Client: What is the target, and where is the site?

Consultant: It is a Prochlorococcus protein annotated as a Gram-negative pili assembly chaperone, possibly just one domain of it. The site is a largely helical surface mixing hydrophobic and charged side chains.

Client: These are the starting sequences.

Target: MNKSLTISDSLIGSLCREIEYIRHRYKTVTISLQNSKDKILRERLLNEIISLKQRRLELIDISEQFRSKFQSSISKLFLYELCNRPL

Minibinder, 71 residues: MERRRAERRLERSDRRWRLSRRFFRLGFRVLELEEAIEDAGGASPEELEALEREYRRLMRQMERIWRELNQ

Computed backbone of the complex, before any changes:
Amino acid sequence: MNKSLTISDSLIGSLCREIEYIRHRYKTVTISLQNSKDKILRERLLNEIISLKQRRLELIDISEQFRSKFQSSISKLFLYELCNRPL
Amino acid sequence: MERRRAERRLERSDRRWRLSRRFFRLGFRVLELEEAIEDAGGASPEELEALEREYRRLMRQMERIWRELNQ
């Protein structure tokens, strides 16, 4: 762990990492669905999309808690906007 | 088949997400403790030590999770 980071910076960084993972994974799964004909694989990919969307909603709620808990900063506003953009 | 690989990815993704949620919950609790320690005018030395002990305990848990998320 980088000991020079504050706890606030670590939490913001982790949120950004998670939302970027979700966006990247969503794109990959969508492409896989376009290319898949296996019924069971398609069902699992669709379930993953549902899970990714639910995680995004959780991250949006978490980012709002960050806004209410921390002094305003451009990083916090950026995180909120990033989480709220459509997938 | 691709089905088995997709299932393993989902399992790893679920575990990572559970760790991340715990990391976030602990982080918010730590921030609340920082405020409480800063605002502890009137608190007894025993009350302040209890807050600081909990703070250190939670920080250790966050460090363990952070290491796991970044391995």

Consultant: The binder has two helices, and the first makes most of the contacts. All structures and effects here come from prediction, so real binding may differ.

Client: What does the binder mutant D14E+R16A+E34M+W66F do?

Consultant: It ranks far worse than the start and has no reliable placement. It alters the binder's salt bridges from Asp14 to target Arg55 and from Arg16 to target Glu18, but no single cause can be identified.

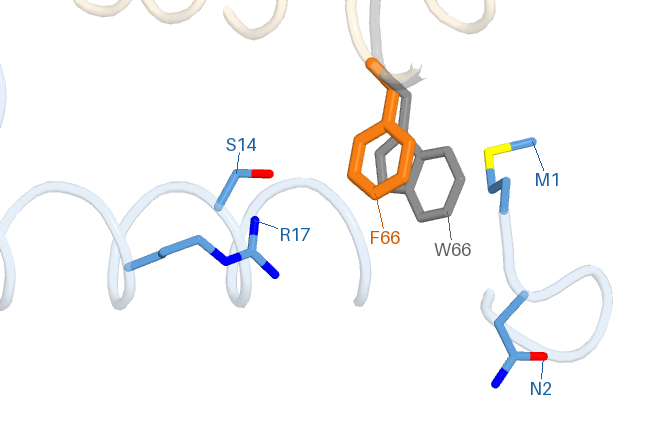
W66F overlaid on the earlier pose near target Met1, Ser14 and Arg17, with the old side chain gray, the new one orange and target residues blue. The close-ups each come from a single predicted structure, whose polar contacts are dashed; the description keeps to bonds found in a majority of the models.

Client: And R56D+W66R?

Consultant: Predicted affinity rises, making this the best design so far. On the second helix, Trp66 rested against target Met1, whereas Arg66 hydrogen-bonds to target Ser10, despite lying near target Arg17. Asp56 just grazes target Lys3. The new hydrogen bond may help, though the mutations share the credit.

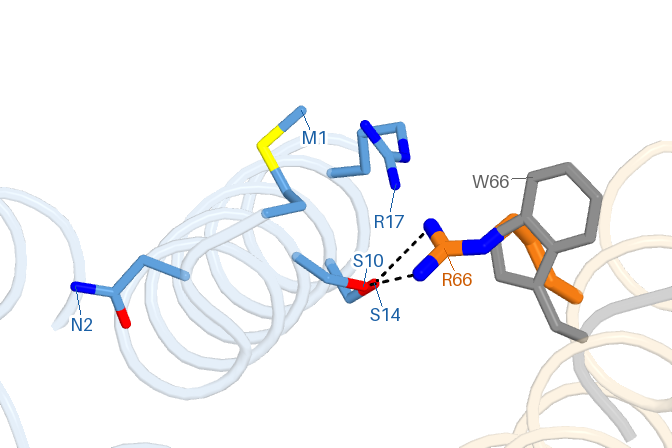
W66R beside target Met1, Ser10 and Arg17.

Client: What about adding R3L+S20D+E35G+Y55A?

Consultant: Computed binding goes down sharply, with no dependable pose. The binder gives up the side chains that pair with target Asp38 and Lys69, and Asp20 could repel target Glu18, which Ser20 hydrogen-bonded.

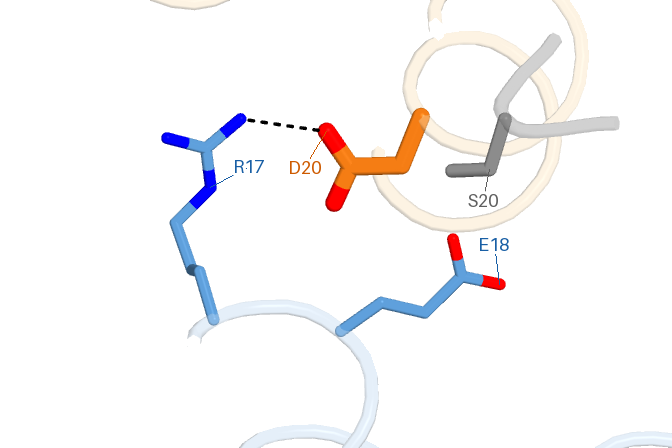
S20D near target Arg17 and Glu18.

Client: How does E7F+R16Y fare?

Consultant: Predicted binding is much weaker, and the placement is uncertain. Binder Glu7 and Arg16 formed salt bridges with target Arg44 and Glu18, which neutral aromatic rings cannot reproduce.

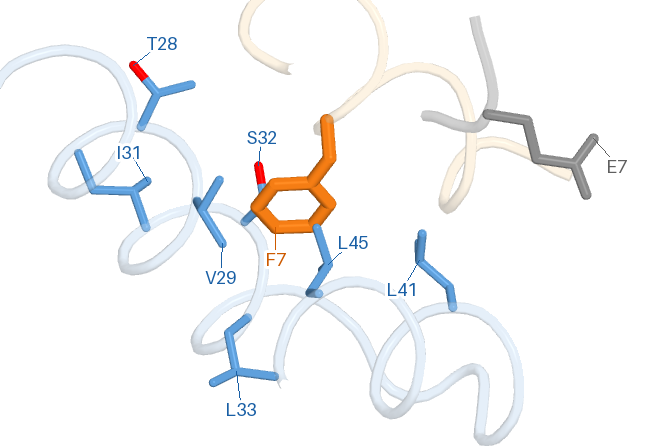
E7F overlaid on the earlier pose near target Leu41 and Leu45.

Client: What happens with R3I+F28I?

Consultant: This mutant ranks worse. Binder Ile3 still touches target Ile40 but loses the salt bridge to target Asp38. Binder Ile28 meets target Gln65 and Phe66 as the ring did, perhaps less fully.

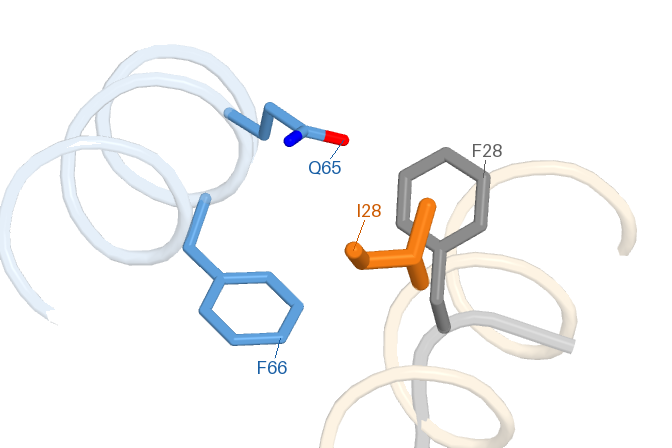
F28I against target Gln65 and Phe66.

Client: And R3L+D14Y+V30L+E35W?

Consultant: Predicted affinity falls steeply. The binder's salt bridges to target Asp38, Arg55 and Lys69 vanish. Its Leu3 lies against target Ile40 and Leu41, but Tyr14 and Trp35 hardly reach the surface, so the added bulk seems a poor trade for charge pairing.

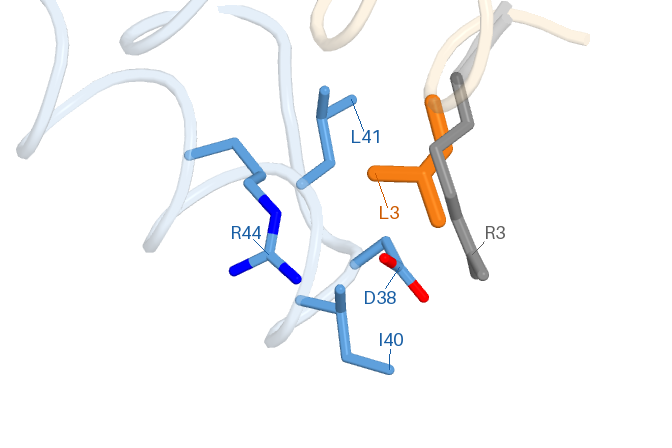
R3L among target Asp38, Ile40 and Leu41.

Client: What does R9Q do alone?

Consultant: Computed binding goes up, and this becomes the best design so far. Binder Arg9 sat close to target Arg25, positive beside positive. Neutral glutamine only brushes that residue, so the gain probably comes from relieving repulsion.

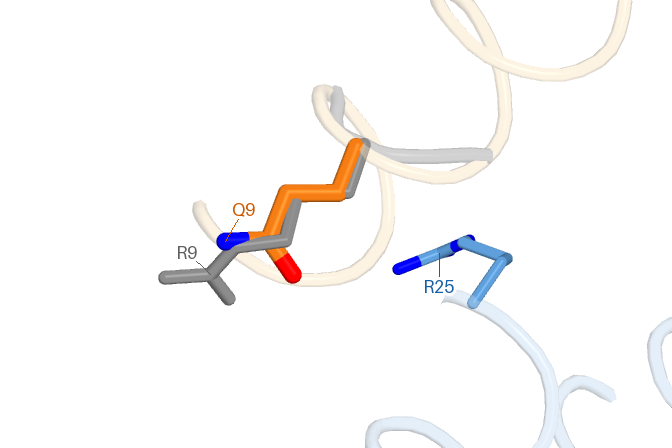
R9Q beside target Arg25.

Client: How about R16V+E34L on top of that?

Consultant: It ranks far worse. Binder Leu34 gains contact with target Lys3 and Ser4, but Val16 loses arginine's salt bridge to target Glu18 and its contact with target Tyr21. That loss is the likelier cause.

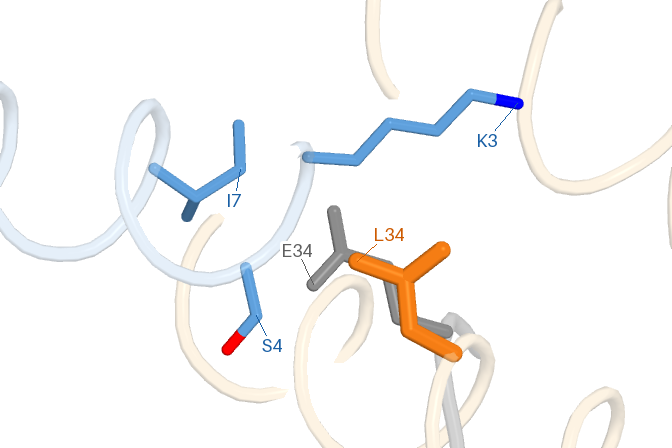
E34L near target Lys3, Ser4 and Ile7.

Client: And R21A+F24L?

Consultant: Predicted binding is weaker. Binder Ala21 cannot keep the salt bridge to target Glu58. Binder Phe24 spanned a patch including target Leu15, Leu59, Ile62 and Phe66, while the smaller leucine reaches only Leu15 and Ile62. Either loss could matter.

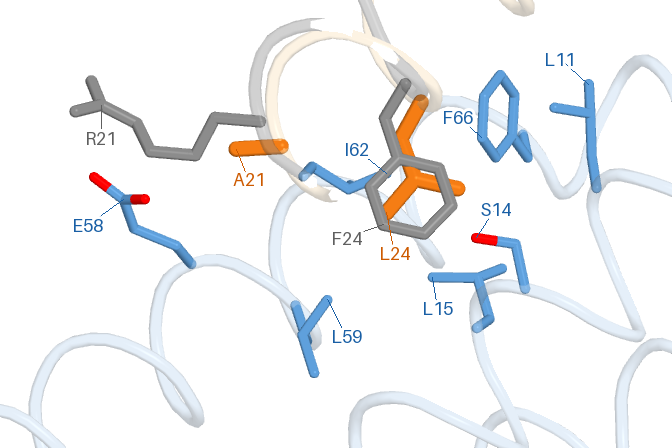
F24L and R21A with target Leu15, Glu58, Leu59 and Ile62.

Client: What comes of Q9W+S13D+D39N+R66W?

Consultant: Computed binding goes down a long way. Binder Asp13 gains salt bridges to target Arg25 and Arg55, but sits near the like charge of target Glu48, which serine hydrogen-bonded. Binder Trp66 drops the bond to target Ser10. These costs may outweigh Trp9's new contacts around target Arg25.

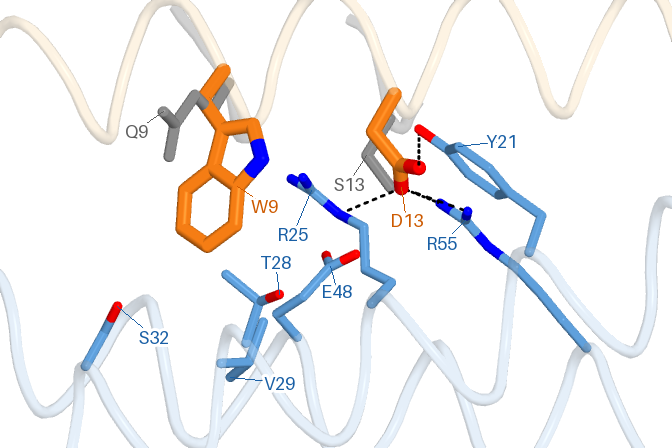
S13D and Q9W near target Arg25, Glu48 and Arg55.

Client: And E2F+Q9A+L10Y+S13D?

Consultant: Predicted affinity falls heavily. Binder Asp13 again lies near target Glu48, and Tyr10 loses leucine's hold on target Arg44 and Glu48. Salt bridges to target Asp38, Arg44 and Glu58 also disappear, suggesting the helix sits differently.

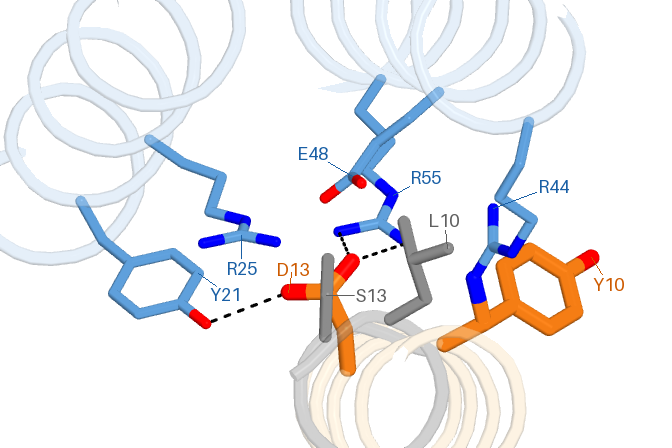
S13D and L10Y near target Arg44, Glu48 and Arg55.

Client: What about L10I+W17L+L33V+E34A?

Consultant: It ranks better and is now the best design so far. Binder Ile10 nestles against target Arg44 and Leu45. Binder Trp17 covered target Arg55, Glu58 and Leu59, whereas Leu17 meets Ser51, Leu52 and Arg55. Binder Ala34 touches target Lys3 and Ser4, and Val33 stays clear. Binder Ser20 also takes over from Ser13 in hydrogen-bonding target Arg55. Smaller side chains may let the helix settle better, but none is tested alone.

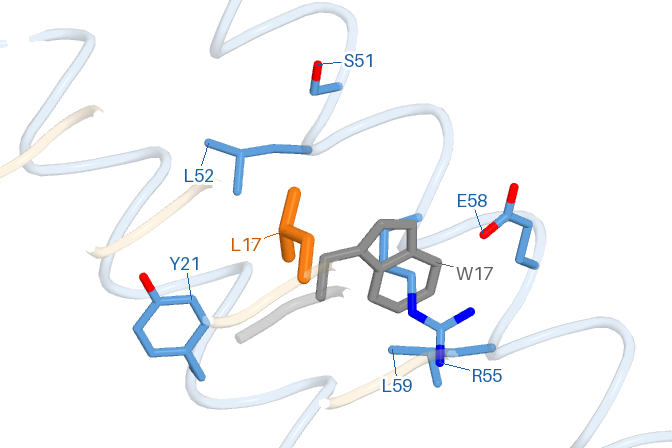
W17L among target Ser51, Leu52, Arg55 and Leu59.

Client: Does M1P matter?

Consultant: Predicted binding is essentially unchanged, so it is not kept. Neither side chain at the binder's tip makes lasting contact with the target.

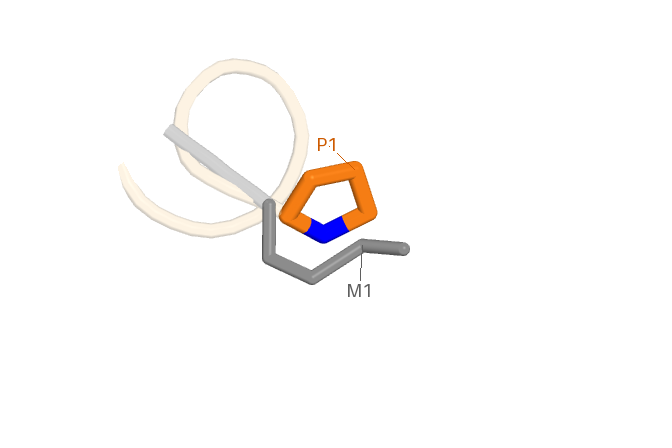
M1P, with no target residue close enough to draw.

Client: And I10Q+R16F+R21E+V30I?

Consultant: This ranks far worse, with no trustworthy pose. Binder Phe16 cannot pair with target Glu18, Glu21 would face target Glu58 with the same charge, and Gln10 puts a polar group by target Leu45. Any of these could contribute.

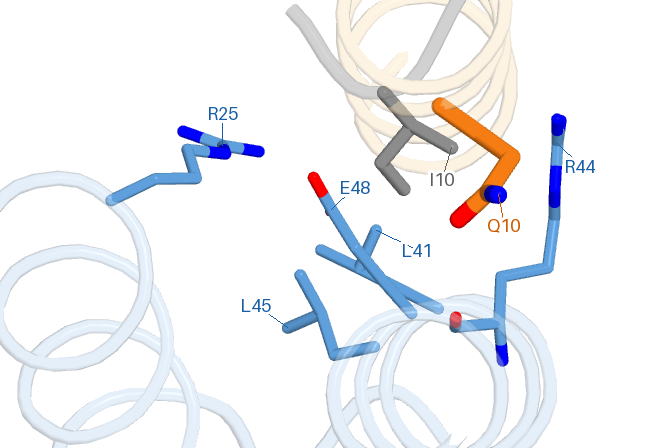
I10Q overlaid on the earlier pose near target Arg44, Leu45 and Glu48.

Client: What about I10F?

Consultant: Computed binding goes down. The ring keeps isoleucine's partners and adds target Leu41, but binder Ala6, Ser13 and Leu17 lose contacts with target Leu41, Tyr21 and Ser51, respectively. Its bulk probably displaces the helix.

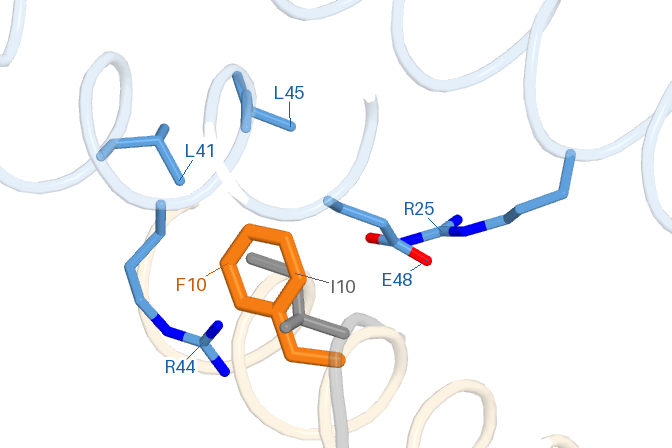
I10F among target Leu41, Arg44 and Leu45.

Client: And M59V?

Consultant: It ranks about the same and is not carried forward. The shorter valine scarcely reaches target Ile7, which methionine lay against, so that contact seems to contribute little.

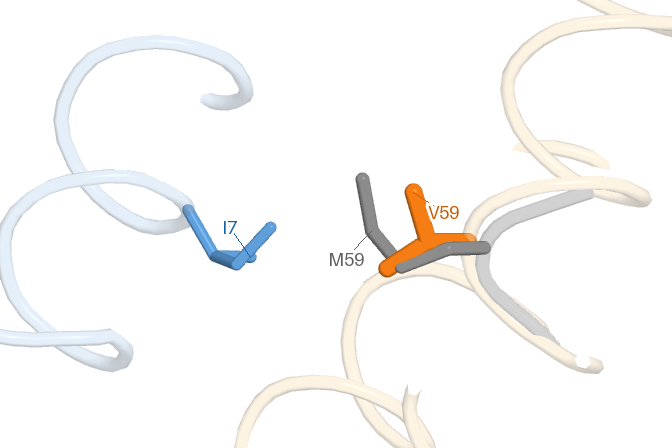
M59V beside target Ile7.

Client: How does S13Q+S20P+L31H+E38L do?

Consultant: Predicted binding is far weaker, and no pose is convincing. Proline at binder position 20 may kink the helix and cannot keep serine's side-chain bond to target Arg55. Binder His31 brings polarity to target Ile7 and Phe66, while Leu38 lacks the carboxylate that hydrogen-bonded target Lys3 and Ser4.

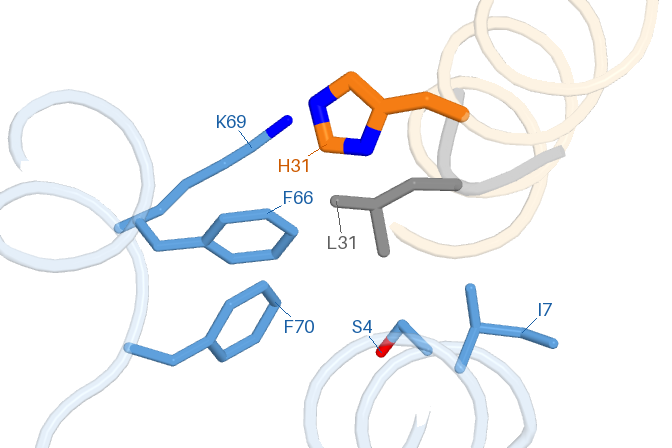
L31H overlaid on the earlier pose near target Ile7, Phe66 and Lys69.

Client: And R3Q+E7W+R16L+S20M?

Consultant: Predicted affinity falls sharply. The mutated side chains all touch the target, but their salt bridges to target Asp38, Arg44 and Glu18 are gone, as are the hydrogen bonds from position 20 to target Arg55. Binder Leu17 also leaves its patch. Nonpolar contact apparently does not replace this polar network.

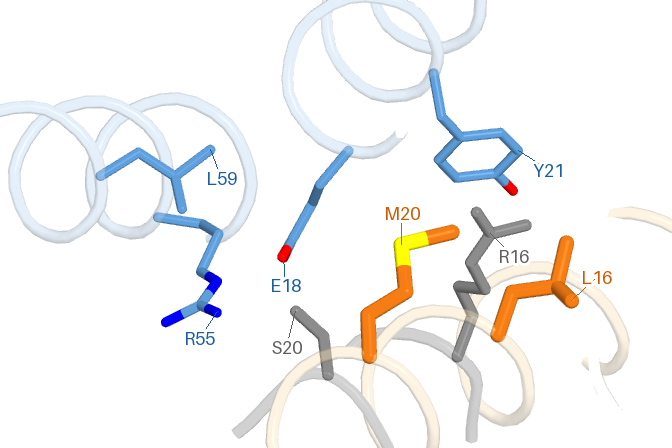
S20M and R16L near target Glu18, Tyr21 and Arg55.

Client: Which design is best overall?

Consultant: The one carrying R9Q+L10I+W17L+L33V+E34A+R56D+W66R. It ranks far better than the start, with a confidently predicted interface.

Final sequence: MERRRAERQIERSDRRLRLSRRFFRLGFRVLEVAEAIEDAGGASPEELEALEREYDRLMRQMERIRRELNQ

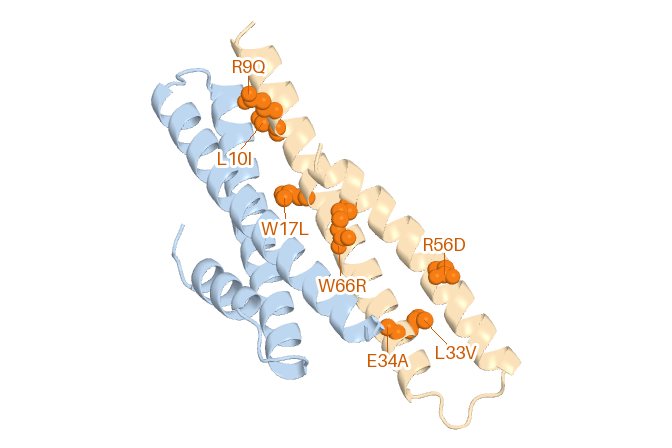
The final complex, with the target pale blue, the binder pale orange and side chains that differ from the start as orange spheres.

Client: So what does this target want from a binder?

Consultant: The predictions favor a helix with fitted hydrophobic side chains and complementary charges. Binder Phe23, Phe24, Phe28 and Leu31 cover the patch formed by target Ile7, Leu11, Leu15, Ile62 and Phe66. Medium aliphatic residues suit binder positions 10 and 17, by target Leu45 and Leu52.

Around these, they favor keeping binder Arg3, Glu7, Arg16, Arg21 and Glu35, paired with target Asp38, Arg44, Glu18, Glu58 and Lys69, respectively. Binder Ser13, Ser20, Glu38 and Arg66 supply hydrogen bonds, and neutral glutamine suits position 9, beside target Arg25.

They disfavor arginine at binder position 9, an aromatic ring at 10, aspartate at 13, and trading salt bridges for hydrophobic bulk. Every mutant replacing binder Arg16 ranks far worse, though, like most of this evidence, each involves several mutations at once.